# Substitutions in a nanobody against ribonuclease HI

The target is bacterial ribonuclease HI, an enzyme that cleaves the RNA strand of RNA–DNA hybrids. The site spans a helical surface, an adjoining loop and a nearby strand.

Target sequence: MYQMYSDGGARGNPGRAATGIIIKDQTGKTLYRLSKYLGIATNNQAEYAALIQGLKFLTQKGIKIVACYLDSELVVRQLNGLYRIKDQKIKEKYQQLSLLISKFKKVTFKHIYRENNVEADKLVNQTLDKVDPVRN

Starting nanobody: EVQLVESGGGLVQTGGSLRLSCTASGSLSSFAVIGWYRQVPGTQYELVAGIFANIGNIYEDSVKGRFTISRDNAKNTLYLQMNSLKPEDTGMYYCAGLLRTVMKYSWGQGTQVTVSS

Predicted starting complex, target first:
């Protein structure tokens, strides 16, 4: 089963936000590192954006079975349908994500502690560092 | 494993109506998302209408105001009322849902909807 570690974060909530994604093969070997600057977003919006980005990439690679790990317990519970979503932008992302999940044979979502998601978190911070506003 | 069986498809003239049914072999509350998807030949599946447990009812823009999704939990049955049908609504319609416990989609076999001019 392929593994996807994702993180989305903002500096401020809302604030400058980015995604970080680590994709590993069935043996735990890192195959891909993905990231993206999102502009201004909330932490939860960034977490959903990271999942969407990673799953889209996996569909393009023809991968049908993946285990997803993220350090937001709230988002995991929302994805499993246990918590109500009221934020309109999160509703839109959840709809996108649900359609993406339907293209897979199996997708799982598991909460992990932040200390076990360091590689994805590092990509988020690296991406935010690169877009420092001192540029013209 | 929950099985989904669709019925109610058929041939109808433009402007007509159809009611699709999807009976589940278990409780509809097992699904985080359950809804109707359609496949236009040569394309991917698209969500037509869905009941999302933590959001509510969601409709594709092209069917808003014409289609209504509903369910009867006692009968484990999902419905799609399709009114003011157009030729563009022609396609294979699938009942499908995301099971909470295993986070896996379950798909029905599909029912054909054909809207003639």
């Amino acid at each position: 089963m392929y593994q996807m570690y994702s993180d989305g974060g903002a500096r401020g909530n809302p604030g400058r936000a980015a995604t970080g994604i680590i994709i590993k093969d069935q043996t735990g070997k890192t195959l891909y590192r993905l990231s993206k600057y999102l502009g201004i977003a909330t932490n939860n919006q960034a977490e959903y954006a990271a999942l969407i980005q990673g799953l889209k990439f996996l569909t393009q690679k023809g991968i049908k079975i993946v285990a997803c790990y993220l350090d937001s317990e709230l988002v995991v519970r929302q994805l499993n349908g246990l918590y109500r979503i009221k934020d309109q932008k999160i509703k839109e992302k959840y709809q996108q994500l649900s359609l993406l999940i339907s293209k897979f044979k199996k997708v799982t979502f598991k909460h992990i502690y932040r200390e076990n998601n360091v590689e994805a978190d590092k990509l988020v911070n690296q991406t935010l560092d690169k877009v420092d506003p001192v540029r013209n | 494993e929950v099985q989904l069986v669709e019925s109610g498809g058929g041939l109808v003239q433009t402007g007509g109506s159809l009611r699709l049914s999807c009976t589940a072999s278990g409780s509809l509350s097992s699904f985080a998302v359950i809804g109707w998807y359609r496949q236009v030949p040569g394309t991917q599946y698209e969500l037509v209408a869905g009941i999302f447990a933590n959001i509510g009812n969601i409709y594709e823009d092209s069917v808003k105001g014409r289609f209504t999704i509903s369910r009867d939990n006692a009968k484990n049955t999902l419905y799609l009322q399709m009114n003011s049908l157009k030729p563009e609504d022609t396609g294979m319609y699938y009942c499908a849902g995301l099971l909470r416990t295993v986070m896996k989609y379950s798909w029905g076999q599909g029912t054909q909807v054909t809207v003639s001019s």

All structures and binding outcomes here are computed, and none is measured. Numbering is sequential along each chain and follows no antibody scheme.

At the start, the binder's CDR2 loop meets the target from Gln78 to Gln95. CDR3 reaches target Asn80, Gly81, Phe109 and the helix around Ile101, while framework Tyr37 rests on target Leu99. Each step is compared with the working design, the best so far.

## Step 1: alanine 32 to leucine, isoleucine 55 to aspartate

Our calculations indicate that this pair disfavors complex formation, and it is dropped. In CDR1, Ala32 grazes target Asn80, Gly81 and Tyr94, while Ile55 in CDR2 lies against target Ile85, Lys91 and Tyr94. The variant cannot be placed reliably. Leucine may crowd the loop, or aspartate may bring charge onto a largely nonpolar patch.

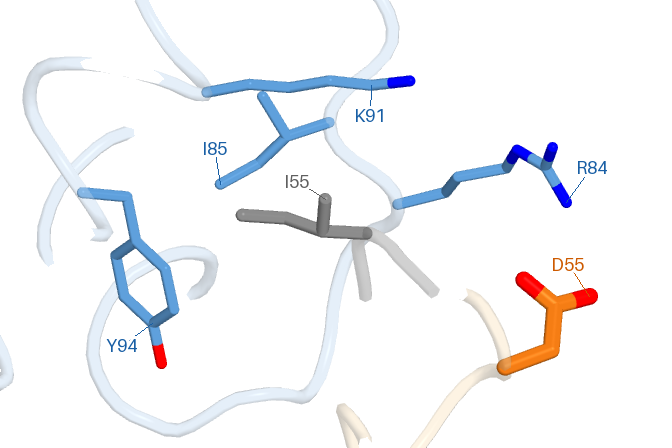
Isoleucine 55 to aspartate, overlaid on the earlier pose near target Ile85, Lys91 and Tyr94, with the old side chain gray, the new orange and target residues blue. The close-ups each come from a single predicted structure, whose polar contacts are dashed; the discussion ignores those that don't recur across predictions.

## Step 2: isoleucine 55 to leucine

The Leu55 variant is predicted to keep about the same affinity, so Ile55 stays. Leucine meets the same target residues, Ile85, Lys91 and Tyr94, suggesting that either hydrophobic shape fits. Binder Val33 loses target Tyr94 and binder Asn54 loses target Gly81, at no evident net cost.

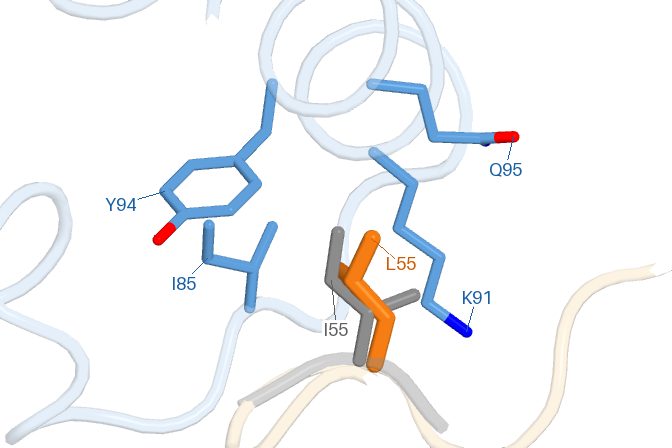
Isoleucine 55 to leucine beside target Ile85, Lys91 and Tyr94.

## Step 3: asparagine 54 to glycine, arginine 100 to glutamate

These substitutions leave the binder's modelled hold much looser, and neither is kept. Binder Asn54 hydrogen-bonds to the target backbone at Gln78, Tyr83 and Ile85, as Arg100 in CDR3 does at Asn80 and Gly81. No dependable pose emerges. Glycine removes side-chain packing, and glutamate cannot donate hydrogen bonds to carbonyls, so either could be responsible.

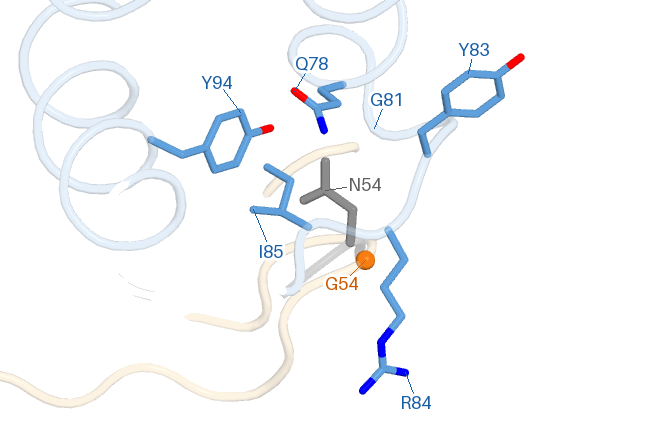
Asparagine 54 to glycine, overlaid on the earlier pose near target Gln78, Tyr83 and Ile85.

## Step 4: alanine 53, asparagine 54 and isoleucine 58, each to valine

Our calculations indicate that these CDR2 substitutions favor complex formation, and all enter the working design. Binder residue 53 goes from brushing target Gly81 to making a backbone hydrogen bond with target Arg84. Val54 gives up asparagine's bonds to target Gln78 and Tyr83, but keeps the loop packing and the backbone bond with Ile85, and adds Tyr94.

Binder residue 58 still meets target Gln95, while binder Val33 loses target Tyr94. Nonpolar packing at 54 plausibly helps, although no substitution is isolated.

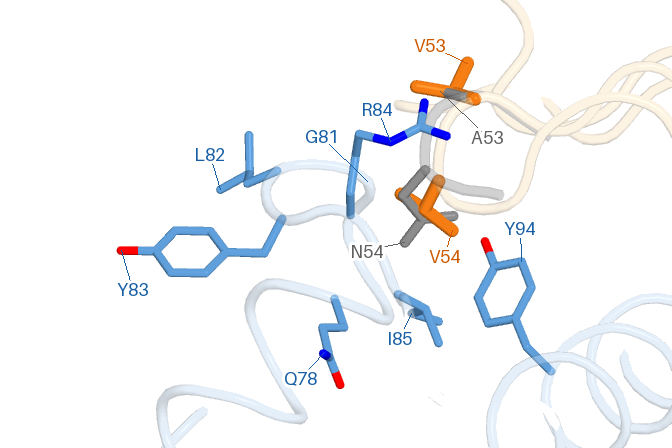
Asparagine 54 and alanine 53 to valine near target Arg84, Ile85 and Tyr94.

## Step 5: valine 102 to leucine

The Leu102 variant is expected to roughly match the working design's affinity and is not adopted. In CDR3, Val102 only skims target Val107, and leucine finds no lasting contact, so little seems to be at stake.

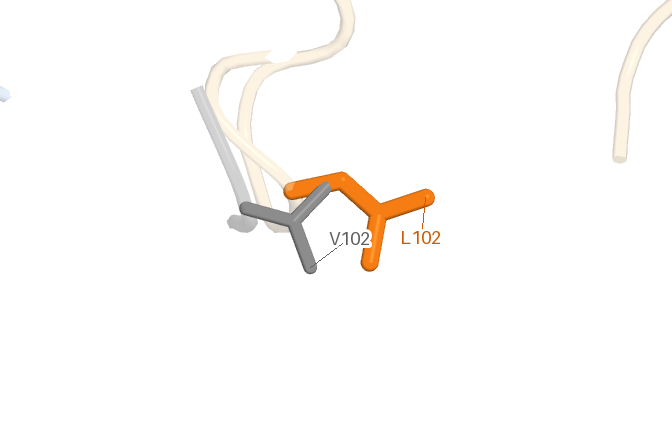
Valine 102 to leucine, with no target residue close enough to draw.

## Step 6: phenylalanine 52 to serine, valine 58 to isoleucine

This pair loosens the predicted hold and is set aside. In CDR2, Phe52 lies against target Tyr94 and Gln95, whereas serine scarcely reaches Tyr94. Either residue at binder position 58 contacts target Gln95, making the missing ring the likelier cause.

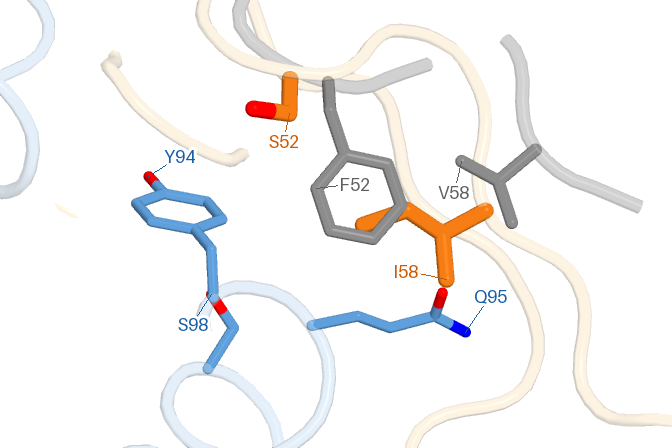
Phenylalanine 52 to serine and valine 58 to isoleucine near target Tyr94 and Gln95.

## Step 7: phenylalanine 52 to tyrosine, valine 58 to aspartate

Our calculations indicate that these substitutions disfavor complex formation, so neither is retained. Binder Tyr52 preserves the packing against target Tyr94 and Gln95, while Asp58 trades packing for a hydrogen bond to that glutamine. The bond may not repay the cost of stripping water from a carboxylate.

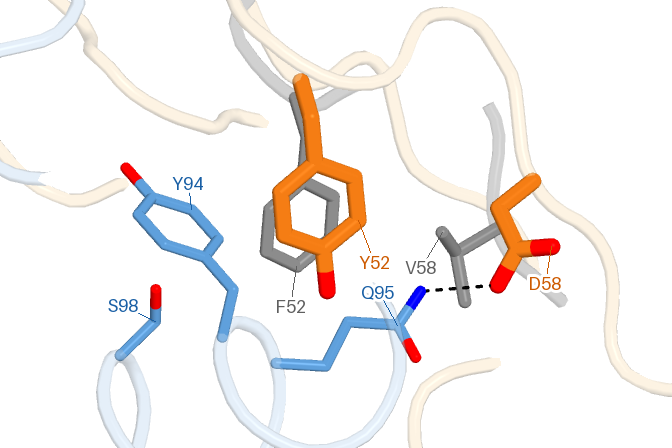
Phenylalanine 52 to tyrosine and valine 58 to aspartate near target Tyr94 and Gln95.

## Step 8: valine 54 to proline, tyrosine 105 to aspartate

This variant is predicted to lose much affinity and is discarded. Its placement is uncertain. Proline lacks an amide hydrogen and could disrupt the backbone pairing with target Ile85. In CDR3, aspartate removes the ring that covers target Ser98, Ile101 and Ser102.

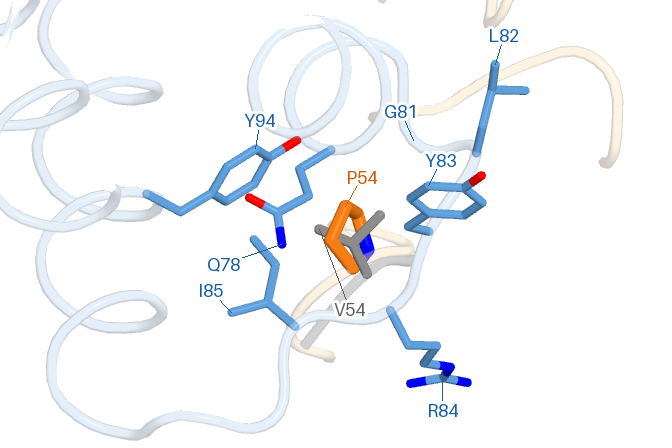
Valine 54 to proline near target Tyr83, Arg84 and Ile85.

## Step 9: tyrosine 105 to aspartate

Alone, this substitution leaves the modelled hold far looser, so Tyr105 stays. The tyrosine covers the target helix and hydrogen-bonds to its Ser98 backbone, while the variant has no reliable pose. A short, charged side chain probably serves neither role. This loss could account for step 8, leaving proline's own effect unknown.

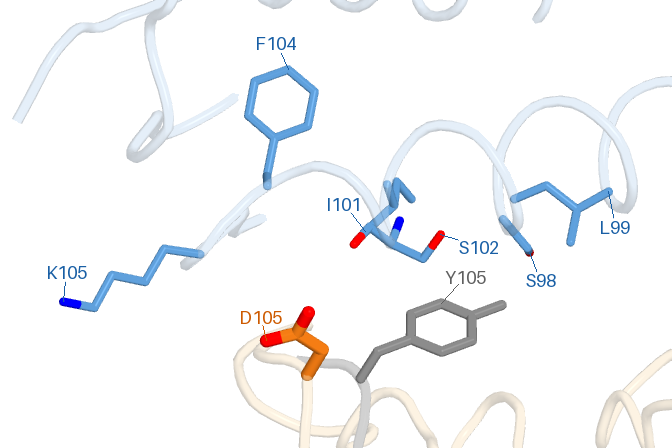
Tyrosine 105 to aspartate near target Ser98, Ile101 and Ser102.

## Step 10: alanine 32 to asparagine

Our calculations indicate that Asn32 favors complex formation, and it joins the working design. Where alanine only grazes target Tyr94, asparagine hydrogen-bonds to the backbone of target Leu79. With no other substitution present, this new bond from CDR1 is the likely reason.

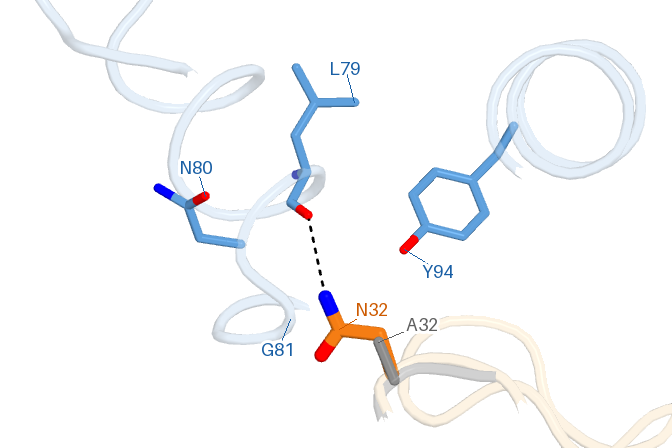
Alanine 32 to asparagine near target Leu79, Asn80 and Tyr94.

## Step 11: phenylalanine 52 to tyrosine, tyrosine 105 to tryptophan

This variant is predicted to gain affinity and becomes the working design. Binder Tyr52 still lies against target Tyr94 and Gln95. Trp105 keeps tyrosine's packing and its bond to target Ser98, and the larger ring also reaches target Leu99.

Elsewhere, binder Ile55 shifts from target Gln95 to Tyr94, and binder Leu98 gains target Ser98. Credit cannot be divided, but the tolerance of Tyr52 points to Asp58 as the liability in step 7.

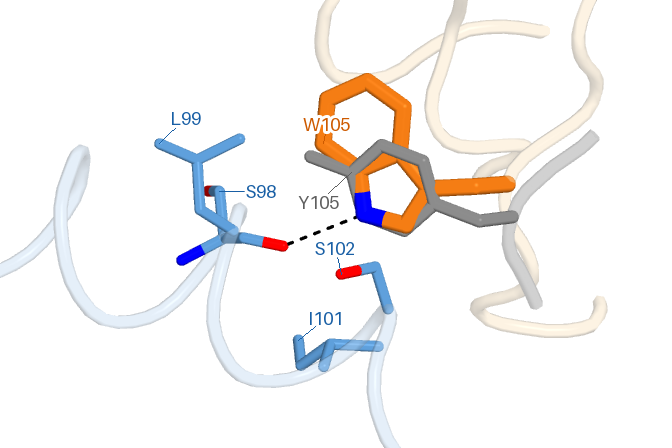
Tyrosine 105 to tryptophan near target Ser98, Leu99 and Ile101.

## Step 12: valine 54, valine 58 and lysine 104, each to isoleucine

Together these leave the computed hold much looser, and none is kept. No trustworthy pose results. Lys104 in CDR3 only brushes target Lys105, and binder Ile58 fits against target Gln95 in earlier designs. Suspicion therefore falls on Ile54, whose extra carbon may crowd the space between the target's loop and Tyr94.

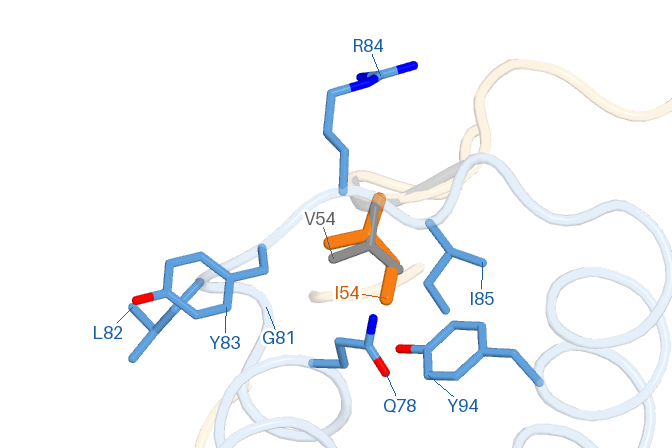
Valine 54 to isoleucine near target Gly81, Ile85 and Tyr94.

## Step 13: valine 54 to leucine, tryptophan 105 to glutamine

Our calculations indicate that this pair strongly disfavors complex formation, and it is dropped. The new contacts cannot be established. Leucine may overfill valine's niche beside target Ile85, while glutamine can donate a hydrogen bond but lacks a broad ring to cover the target helix.

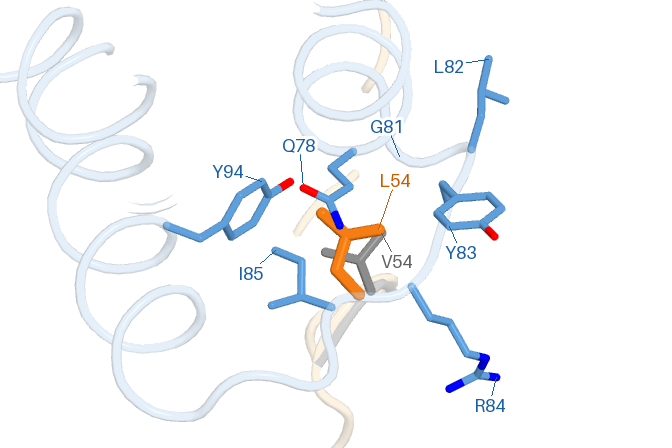
Valine 54 to leucine, overlaid on the earlier pose near target Tyr83, Ile85 and Tyr94.

## Step 14: asparagine 32 to alanine, valine 54 to glycine, tryptophan 105 to tyrosine

This variant is expected to lose a great deal of affinity and is rejected. It has no convincing pose. Alanine forfeits the bond to target Leu79, yet binder Ala32 and Tyr105 both occur in well-defined earlier complexes. Gly54, flexible and with no side chain to fill the target loop, is the main suspect.

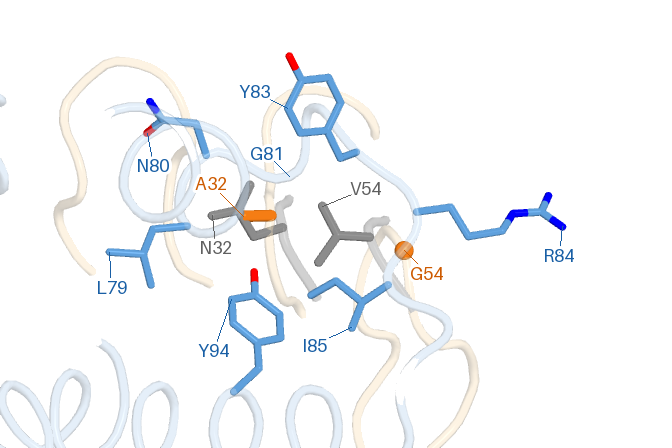
Valine 54 to glycine and asparagine 32 to alanine near target Leu79, Ile85 and Tyr94.

## Step 15: tryptophan 105 to leucine

Leucine leaves the predicted hold far looser, so Trp105 remains. Only contact with target Ser102 survives at this position, without the hydrogen bond or the packing against target Ser98, Leu99 and Ile101. Binder Ile55, Arg100 and Val102 gain target Gln95, Gly81 and Lys106, respectively, but do not compensate. Hydrophobicity alone appears insufficient here.

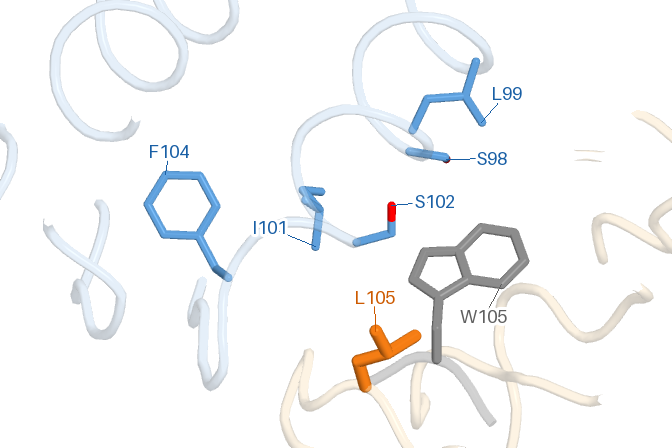
Tryptophan 105 to leucine near target Ser98, Ile101 and Ser102.

## Step 16: asparagine 32 to aspartate, valine 58 to tyrosine

Our calculations indicate that these substitutions strongly disfavor complex formation, and neither goes forward. The pose is unresolved. Aspartate cannot replace asparagine as a donor to the target Leu79 backbone, and tyrosine may be too bulky beside target Gln95. Either could explain the loss.

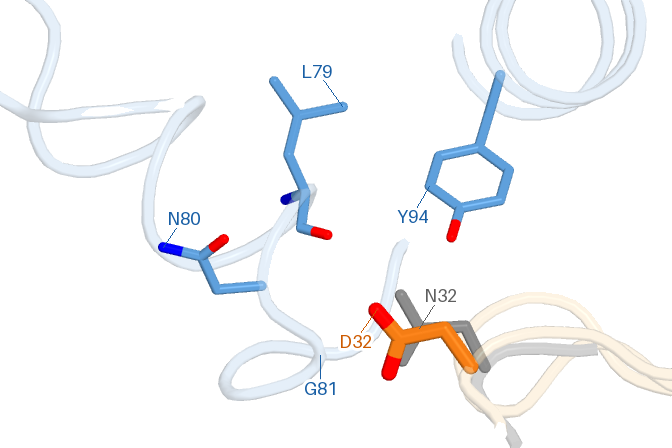
Asparagine 32 to aspartate near target Leu79, Asn80 and Gly81.

## Step 17: leucine 99 to tyrosine, tryptophan 105 to tyrosine

This variant is predicted to gain affinity, and both substitutions are kept. Binder residue 99, in CDR3, makes no persistent target contact before or after. Tyr105 loses target Leu99 but retains the other helix contacts, including the hydrogen bond.

These local changes do not explain the gain. However, binder Arg100 gains a bond to the target Gly81 backbone, and binder Val102 and Met103 pick up target Lys106 and Ile101, respectively, so CDR3 may sit better as a whole.

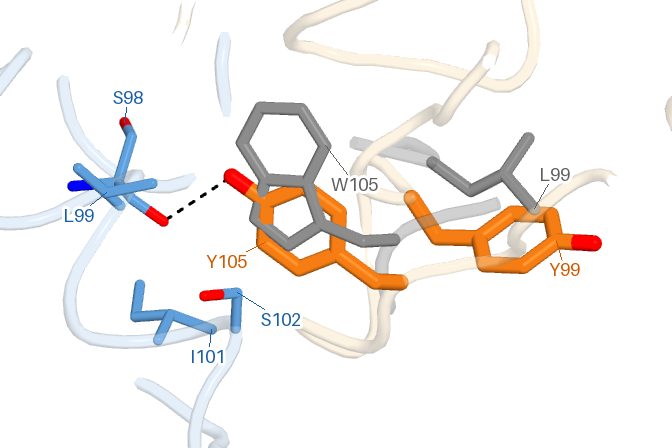
Tryptophan 105 and leucine 99 to tyrosine, with target Ser98, Leu99, Ile101 and Ser102.

## The resulting design

Step 17 gives the best design overall: EVQLVESGGGLVQTGGSLRLSCTASGSLSSFNVIGWYRQVPGTQYELVAGIYVVIGNVYEDSVKGRFTISRDNAKNTLYLQMNSLKPEDTGMYYCAGLYRTVMKYSWGQGTQVTVSS

It carries Asn32, Tyr52, Val53, Val54, Val58 and Tyr99, and is predicted to bind far better than the start, with a confidently modelled interface. Binder Met103 pairs backbone to backbone with target Val107, and framework Gln44 hydrogen-bonds to target Lys103.

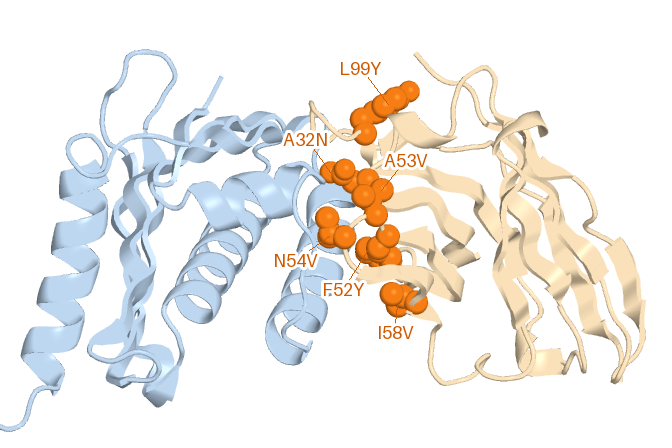
The final complex, with the target pale blue, the binder pale orange and side chains that differ from the start as orange spheres.

## What this target wants from a binder

The predictions favor two main anchors. Binder position 105 suits an aromatic hydrogen-bond donor, tyrosine or tryptophan, that covers the target helix and reaches its Ser98 backbone. Position 54 suits a compact valine that fills the target loop while pairing with its Ile85 backbone.

Around these, the predictions favor asparagine at binder position 32, an aromatic ring at 52, isoleucine or leucine at 55, and a small hydrophobic residue at 58.

The clearest substitutions to avoid are aspartate and leucine at 105, each tested alone. Evidence from combined substitutions also argues against glycine, proline, isoleucine or leucine at 54, serine at 52, tyrosine at 58, and acidic residues at 32, 55, 58 or 100.